Target, a nucleotidyltransferase domain-containing protein from Pseudomonadota: MTREAPHSEILAVLATLCERLPTTRWYGFGSFFNGRASFSDIDILAVSRDERESLDVRKALSELSSAWPIHLIVMTKDEAVETDFVARQGCRLLTGD

Starting nanobody: QVQLQESGGGLVQAGGSLRLSCAASGSISNFYMLGWYRQAPGKQRELVAAILSDGSTVYANSVKGRFTISRDNAANTVYLQMNSLKPEDTAVYYCNVRLFRTGGVDEYYWGQGTQVTVSS

Predicted structure:
Amino acid sequence: MTREAPHSEILAVLATLCERLPTTRWYGFGSFFNGRASFSDIDILAVSRDERESLDVRKALSELSSAWPIHLIVMTKDEAVETDFVARQGCRLLTGD
Amino acid sequence: QVQLQESGGGLVQAGGSLRLSCAASGSISNFYMLGWYRQAPGKQRELVAAILSDGSTVYANSVKGRFTISRDNAANTVYLQMNSLKPEDTAVYYCNVRLFRTGGVDEYYWGQGTQVTVSS
Repeated sequence: MTREAPHSEILAVLATLCERLPTTRWYGFGSFFNGRASFSDIDILAVSRDERESLDVRKALSELSSAWPIHLIVMTKDEAVETDFVARQGCRLLTGD
Repeated sequence: QVQLQESGGGLVQAGGSLRLSCAASGSISNFYMLGWYRQAPGKQRELVAAILSDGSTVYANSVKGRFTISRDNAANTVYLQMNSLKPEDTAVYYCNVRLFRTGGVDEYYWGQGTQVTVSS
């Protein structure tokens, strides 16, 4: 499976979500975004401003339909900083700034 | 659906120890984060300790060296060993479990909380 089709579909979905949730930052991680050979899933992290926004992000994403095996993870900025998740998982910013 | 039940809280004198347990009603083997949070009256809930999917552990600076998070996969249980307790550790402690879910948003569960009160 090539990365081109799922990559473009995911970016299109994220562009829509960024308009609805402008304070949320989106990252890719795992083998699809940082790997080389093959991948079995597509890992995406949403970092929200606070716990309230995290709930809104989760609700918005619960309606997401995808043909791809996407793992959607949501945490707050404080949680991401405290766990150093972005650095530990080698996350790449997909949207924003 | 996973349900979480904390236990082991109570009243303890400063300098004492407590061990919190969090029993999960189902498998937590596909976790990306297992954690203990606490919330003191009038304060925001804060992360105390976590185990990440790569097996690494993280601790809040205020508890580092005193608290130890661990888990027992066979029993689907997460623990928090709290030593050298201080009055500022007084809070409701919550277990949080975050599981990967293919083709969807992660599964995110909270326990009901267990009170820890440290007297001077």

The site on the target is a strand running from Ile70 to Met75, the loop before it, and neighboring helices that carry Arg58, Glu79, Thr83, Phe85 and Arg88. The nanobody's CDR3 pairs with that strand backbone to backbone, while CDR1, CDR2 and some framework residues cover the adjoining surface. Numbering is sequential along each chain and follows no antibody scheme.

Nothing here has been assayed: the structures and all effects on binding are a model's predictions. Each variant is built on the baseline, the best design up to that point.

## Variant 1: F100L, R101K

In CDR3, Phe100 rests on the target's His71 and Ile73, while Arg101 only grazes its Ile70 and His71. Of the starting design and this variant, the better predicted binder is the variant, which becomes the baseline. Leu100 keeps the same partners and Lys101 stays peripheral. Elsewhere, the binder's Tyr32 gains target Met75 and its Leu52 leaves target Thr83. An aromatic ring seems unnecessary at 100, though neither substitution can be credited alone.

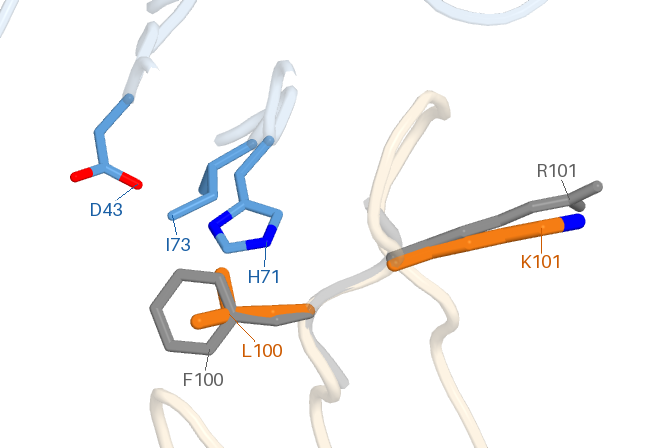
F100L and R101K near target Asp43, His71 and Ile73, with old side chains in gray, new ones in orange and target residues in blue. Here and below, any dashes link polar atoms that lie close in one sampled model; the text counts only contacts that most of the models share.

## Variant 2: R98L

Arg98, in CDR3, forms a salt bridge with the target's Glu79. In this binder, R98L sharply reduces predicted binding. The model no longer places the nanobody with confidence. Leucine cannot pair with a carboxylate, so losing the salt bridge is the probable cause.

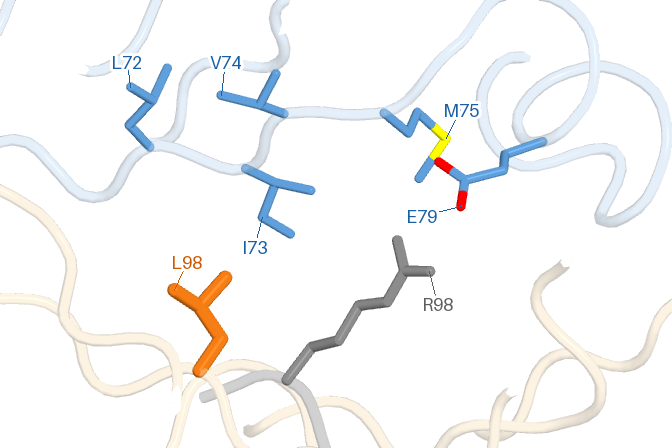
R98L beside target Leu72 to Met75 and Glu79.

## Variant 3: L52W, K101Y, G103Y

Leu52 in CDR2 lies against target Arg88, Lys101 brushes the target strand, and Gly103 makes a backbone hydrogen bond to target Ile70. Against the baseline, this trio likely loses heavily on binding. Trp52 spreads over target Thr83, Phe85 and Arg88, and Tyr101 makes a backbone hydrogen bond with target His71. Tyr103 meets target Trp68 and Pro69 but gives up the Ile70 bond. The added bulk may disturb the strand pairing, and several neighboring contacts disappear too.

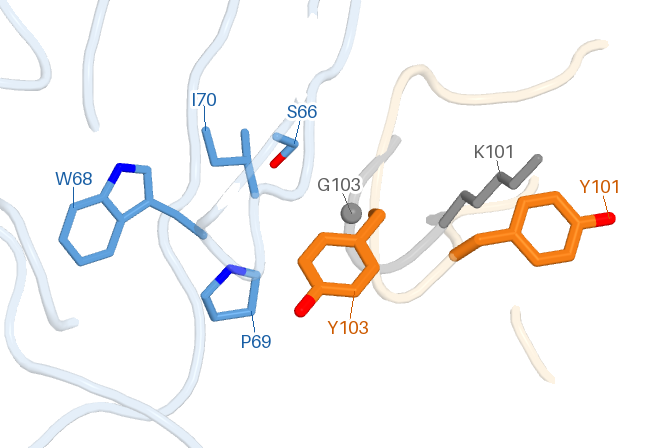
G103Y and K101Y with target Ser66, Trp68, Pro69 and Ile70.

## Variant 4: Y32V

Tyr32, in CDR1, covers the target's Ile73, Met75 and Phe85. Placed in the baseline, Y32V seems strongly unfavorable to predicted binding. No reliable complex emerges. Valine is hydrophobic but probably too short to span this patch.

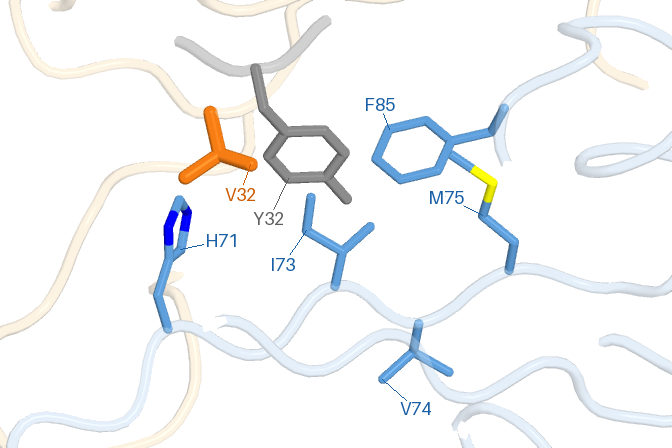
Y32V with target His71, Ile73, Val74, Met75 and Phe85.

## Variant 5: L52D, K101Q, G104V

Leu52 contacts target Arg88, Lys101 sits at the rim, and Gly104 pairs its backbone with target Ile70 and Leu72. Of the two designs, the baseline is the better predicted binder by far. The variant has no dependable pose. A charge at 52 or a branched residue at 104 could be responsible, but the effects cannot be separated.

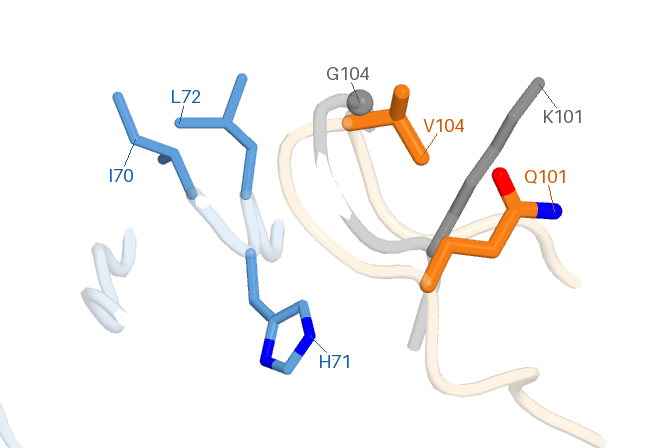
G104V and K101Q, laid onto the earlier design's pose, with target Ile70, His71 and Leu72.

## Variant 6: M33N, S53G, G103I

The binder's Met33 leans on target Thr83, Ser53 skims target Gln89, and Gly103 bonds to the target's Ile70 backbone. Together these substitutions greatly reduce modelled binding. The nanobody's position becomes uncertain. Glycine may permit a turn at 103 that larger residues resist, although the other changes could matter as much.

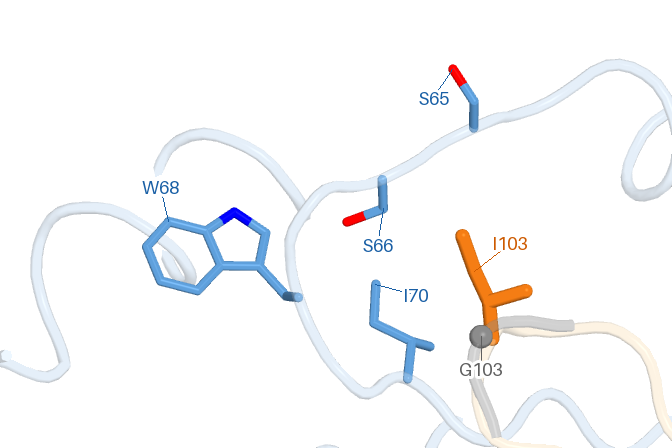
G103I, laid onto the earlier design's pose, with target Ser65, Ser66, Trp68 and Ile70.

## Variant 7: T102H, G104D

Thr102 touches target Pro69 and hydrogen-bonds to target His71, while Gly104 pairs with the strand. Against the baseline, this pair is expected to lose badly on binding. Asp104 preserves the backbone pairing, but His102 trades threonine's contacts for a hydrogen bond to target Asp41. The binder's Tyr32 also loses target Met75 and Phe85, suggesting a less snug fit overall.

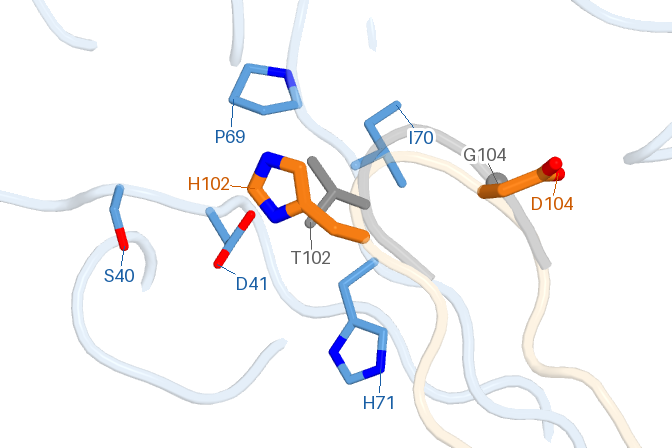
G104D and T102H with target Ser40, Asp41 and Pro69 to His71.

## Variant 8: Y108R

Tyr108, late in CDR3, lies along target Arg58 and hydrogen-bonds to the backbone of target Val74. Y108R appears favorable to predicted binding and joins the baseline. Arginine retains those contacts and adds a salt bridge to target Glu79. That bridge plausibly outweighs the cost of bringing a positive charge close to the target's Arg58.

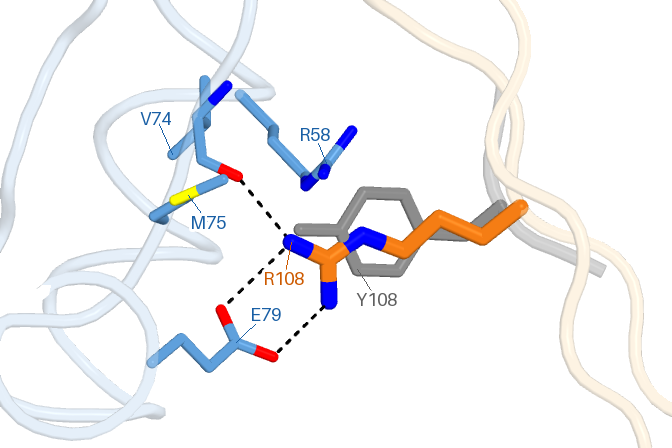
Y108R with target Arg58, Val74, Met75 and Glu79.

## Variant 9: Y32N, G104A

Tyr32 now sits on target Ile73 and Phe85, and Gly104 still pairs with the strand. Between baseline and variant, the predicted advantage lies overwhelmingly with the baseline. The model cannot settle on a complex. Given the valine result, a small polar residue at 32 could explain this without any contribution from Ala104.

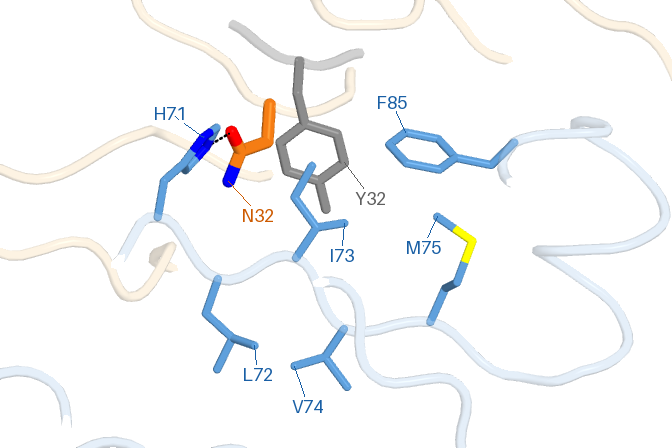
Y32N with target His71 to Met75 and Phe85.

## Variant 10: S56P

Ser56, in CDR2, hydrogen-bonds to the target's Arg88. In this binder, S56P reduces predicted binding. Proline replaces the bond with packing against that arginine. The binder's Asp54 gains a hydrogen bond to target Gln89 and its Tyr37 one to target Glu79, but Tyr32 loses target Phe85 and Met33 loses target Thr83. With these neighbors, the exchange apparently costs more than it returns.

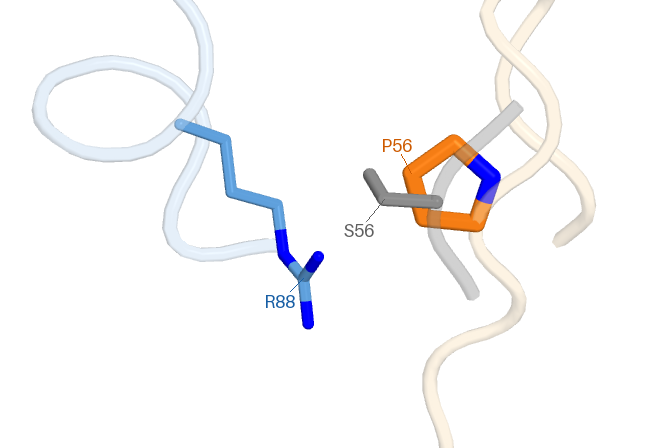
S56P beside target Arg88.

## Variant 11: L100V, G104I

Leu100 covers target His71 and Ile73, and Gly104 bonds to the backbone of target Ile70 and Leu72. Against the baseline, the variant likely loses on binding. Val100 keeps leucine's partners, whereas Ile104 is left only lightly touching the strand. Lost backbone pairing is the more obvious explanation, though the shorter valine may contribute.

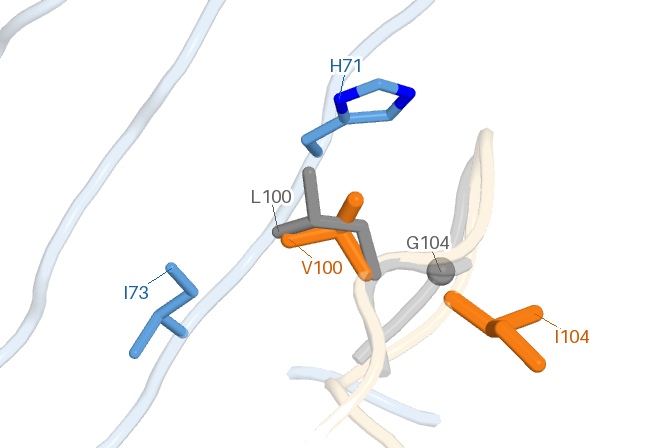
L100V and G104I with target His71 and Ile73.

## Variant 12: Y32H, L52Y, R108S

Tyr32 contacts target Ile73 and Phe85, Leu52 contacts target Arg88, and Arg108 engages target Arg58, Val74 and Glu79. The combination looks highly unfavorable to computed binding. No trustworthy pose remains. Histidine offers less hydrophobic surface and serine cannot make a salt bridge, so several losses may add up.

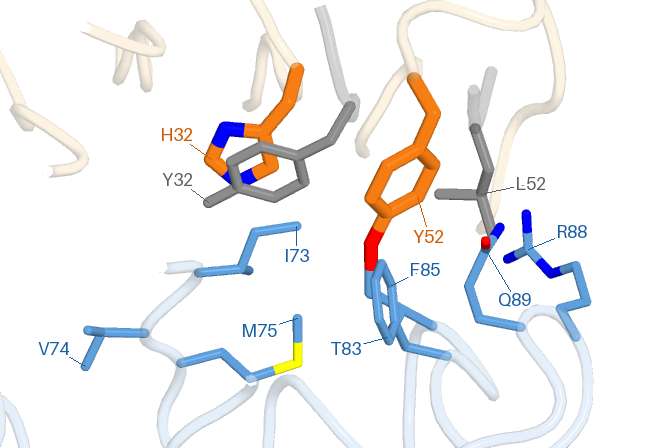
Y32H and L52Y with target Ile73 to Met75, Thr83, Phe85, Arg88 and Gln89.

## Variant 13: Y32W

This substitution replaces only Tyr32, over target Ile73 and Phe85. Of the baseline and the Y32W variant, neither is clearly the better predicted binder, so the baseline stands. Tryptophan also reaches target Met75. Meanwhile Arg108 switches from target Glu79 to Glu51 and releases target Val74. The patch seems to accept a larger ring, with gains and losses roughly cancelling.

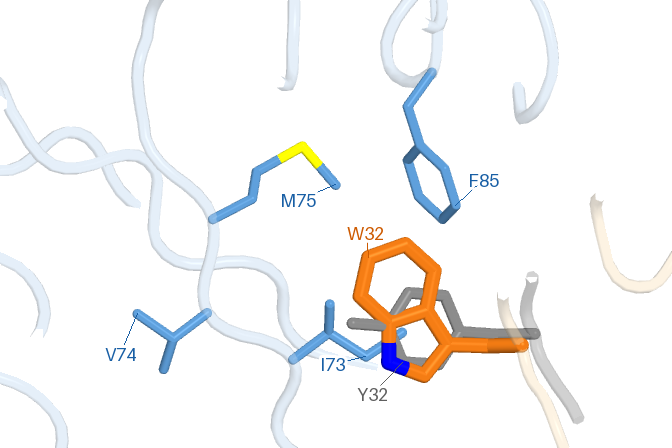
Y32W with target Ile73, Val74, Met75 and Phe85.

## Variant 14: Y32W, S56P, Y59D

Tyr32 lies on the hydrophobic patch, Ser56 bonds to target Arg88, and Tyr59 in CDR2 has no lasting target contact. Together the substitutions boost predicted binding, and all three enter the baseline. Trp32 spans target Ile73, Met75 and Phe85, Pro56 rests on target Arg88, and Asp59 just reaches target Glu82. The binder's Tyr37 and Asp54 gain hydrogen bonds to target Glu79 and Gln89, respectively.

Alone, Y32W ties and S56P loses. Perhaps tryptophan holds the Phe85 contact that tyrosine loses when Pro56 is present. Asp59 may also help, though its contacts do not show how.

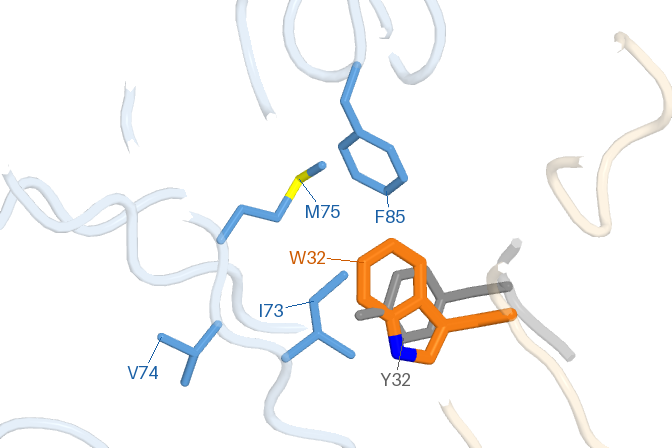
Y32W in this combination, with target Ile73, Val74, Met75 and Phe85.

## Variant 15: L100M

Leu100 now rests mainly on target His71. Against the baseline, L100M likely ties on binding, and leucine stays. Methionine also reaches target Ile73, without evident benefit, suggesting that this position tolerates different hydrophobic shapes.

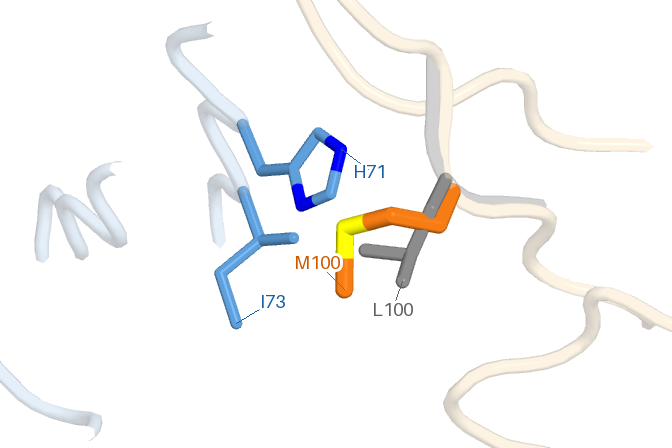
L100M with target His71 and Ile73.

## Variant 16: L52M, T102I, V105Y

Leu52 touches target Phe85, Thr102 engages target Pro69 and His71, and Val105 sits against target Leu61. This set seems markedly unfavorable to predicted binding. Met52 adds target Thr83, but Ile102 cannot make the hydroxyl's bond to His71, and Tyr105 leaves Leu61 for target Arg58 and Ser62. Trp32 also loses target Phe85. The larger CDR3 side chains may displace a closely fitted loop.

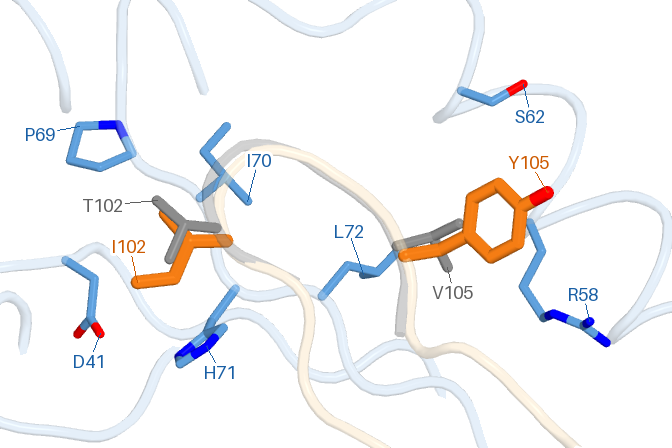
V105Y and T102I with target Asp41, Arg58, Ser62 and Pro69 to Leu72.

## Variant 17: L52I, D59R, L100G

Leu52 contacts target Phe85, Asp59 lies at the edge of target Glu82, and Leu100 covers target His71. Of the two designs, the baseline is much the better predicted binder. Ile52 shifts to target Thr83, Arg59 forms no salt bridge with Glu82, and Gly100 hardly meets His71. Removing the side chain at 100 probably leaves a gap, though it is not tested alone.

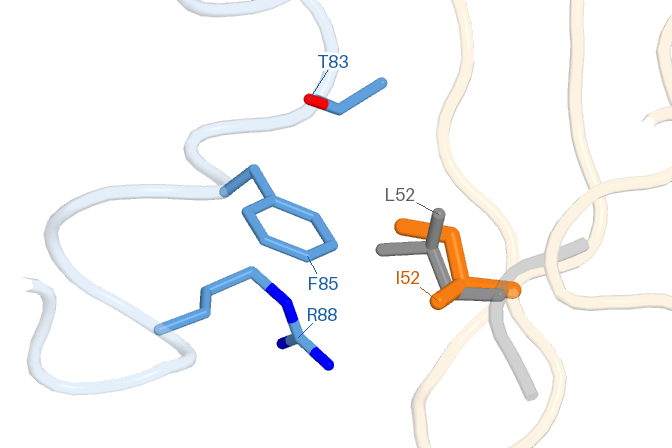
L52I with target Thr83, Phe85 and Arg88.

## The final design

The best design is variant 14, carrying Y32W, S56P, Y59D, F100L, R101K and Y108R. It has a confidently modelled interface and is predicted to bind far better than the start.

Final sequence: QVQLQESGGGLVQAGGSLRLSCAASGSISNFWMLGWYRQAPGKQRELVAAILSDGPTVDANSVKGRFTISRDNAANTVYLQMNSLKPEDTAVYYCNVRLLKTGGVDERYWGQGTQVTVSS

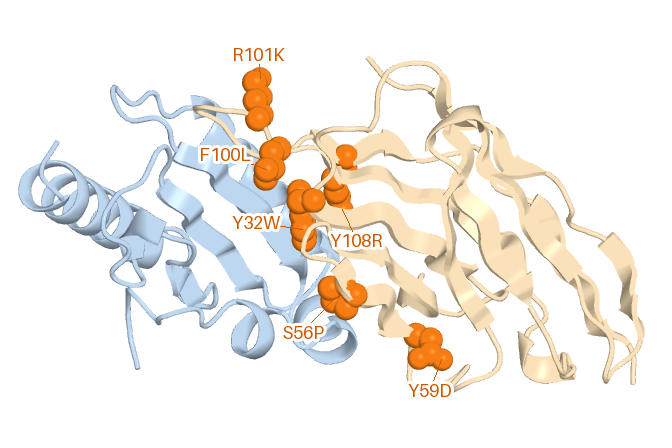
The final complex, with the target in pale blue, the binder in pale orange and side chains that differ from the start as orange spheres.

The predictions favor a large aromatic at binder position 32, over the target's Ile73, Met75 and Phe85, and a hydrophobic side chain at 100, against its His71. They favor arginine at 98, paired with target Glu79, and at 108, within reach of target Glu79 or Glu51.

They also favor a compact CDR3 along the target strand: Thr102 bonding to His71, Gly103 and Gly104 pairing through the backbone, and Val105 against Leu61. The binder's Asp106, never varied, extends that pairing and forms a salt bridge with target Arg58. In CDR2, Pro56 is favored only alongside Trp32 and Asp59.

The clearest things to avoid are a small residue at 32 and loss of the charge at 98. Every variant that alters Leu52 or positions 102 to 105 is also predicted to bind worse, but each carries several substitutions, so the case against any single one is weaker.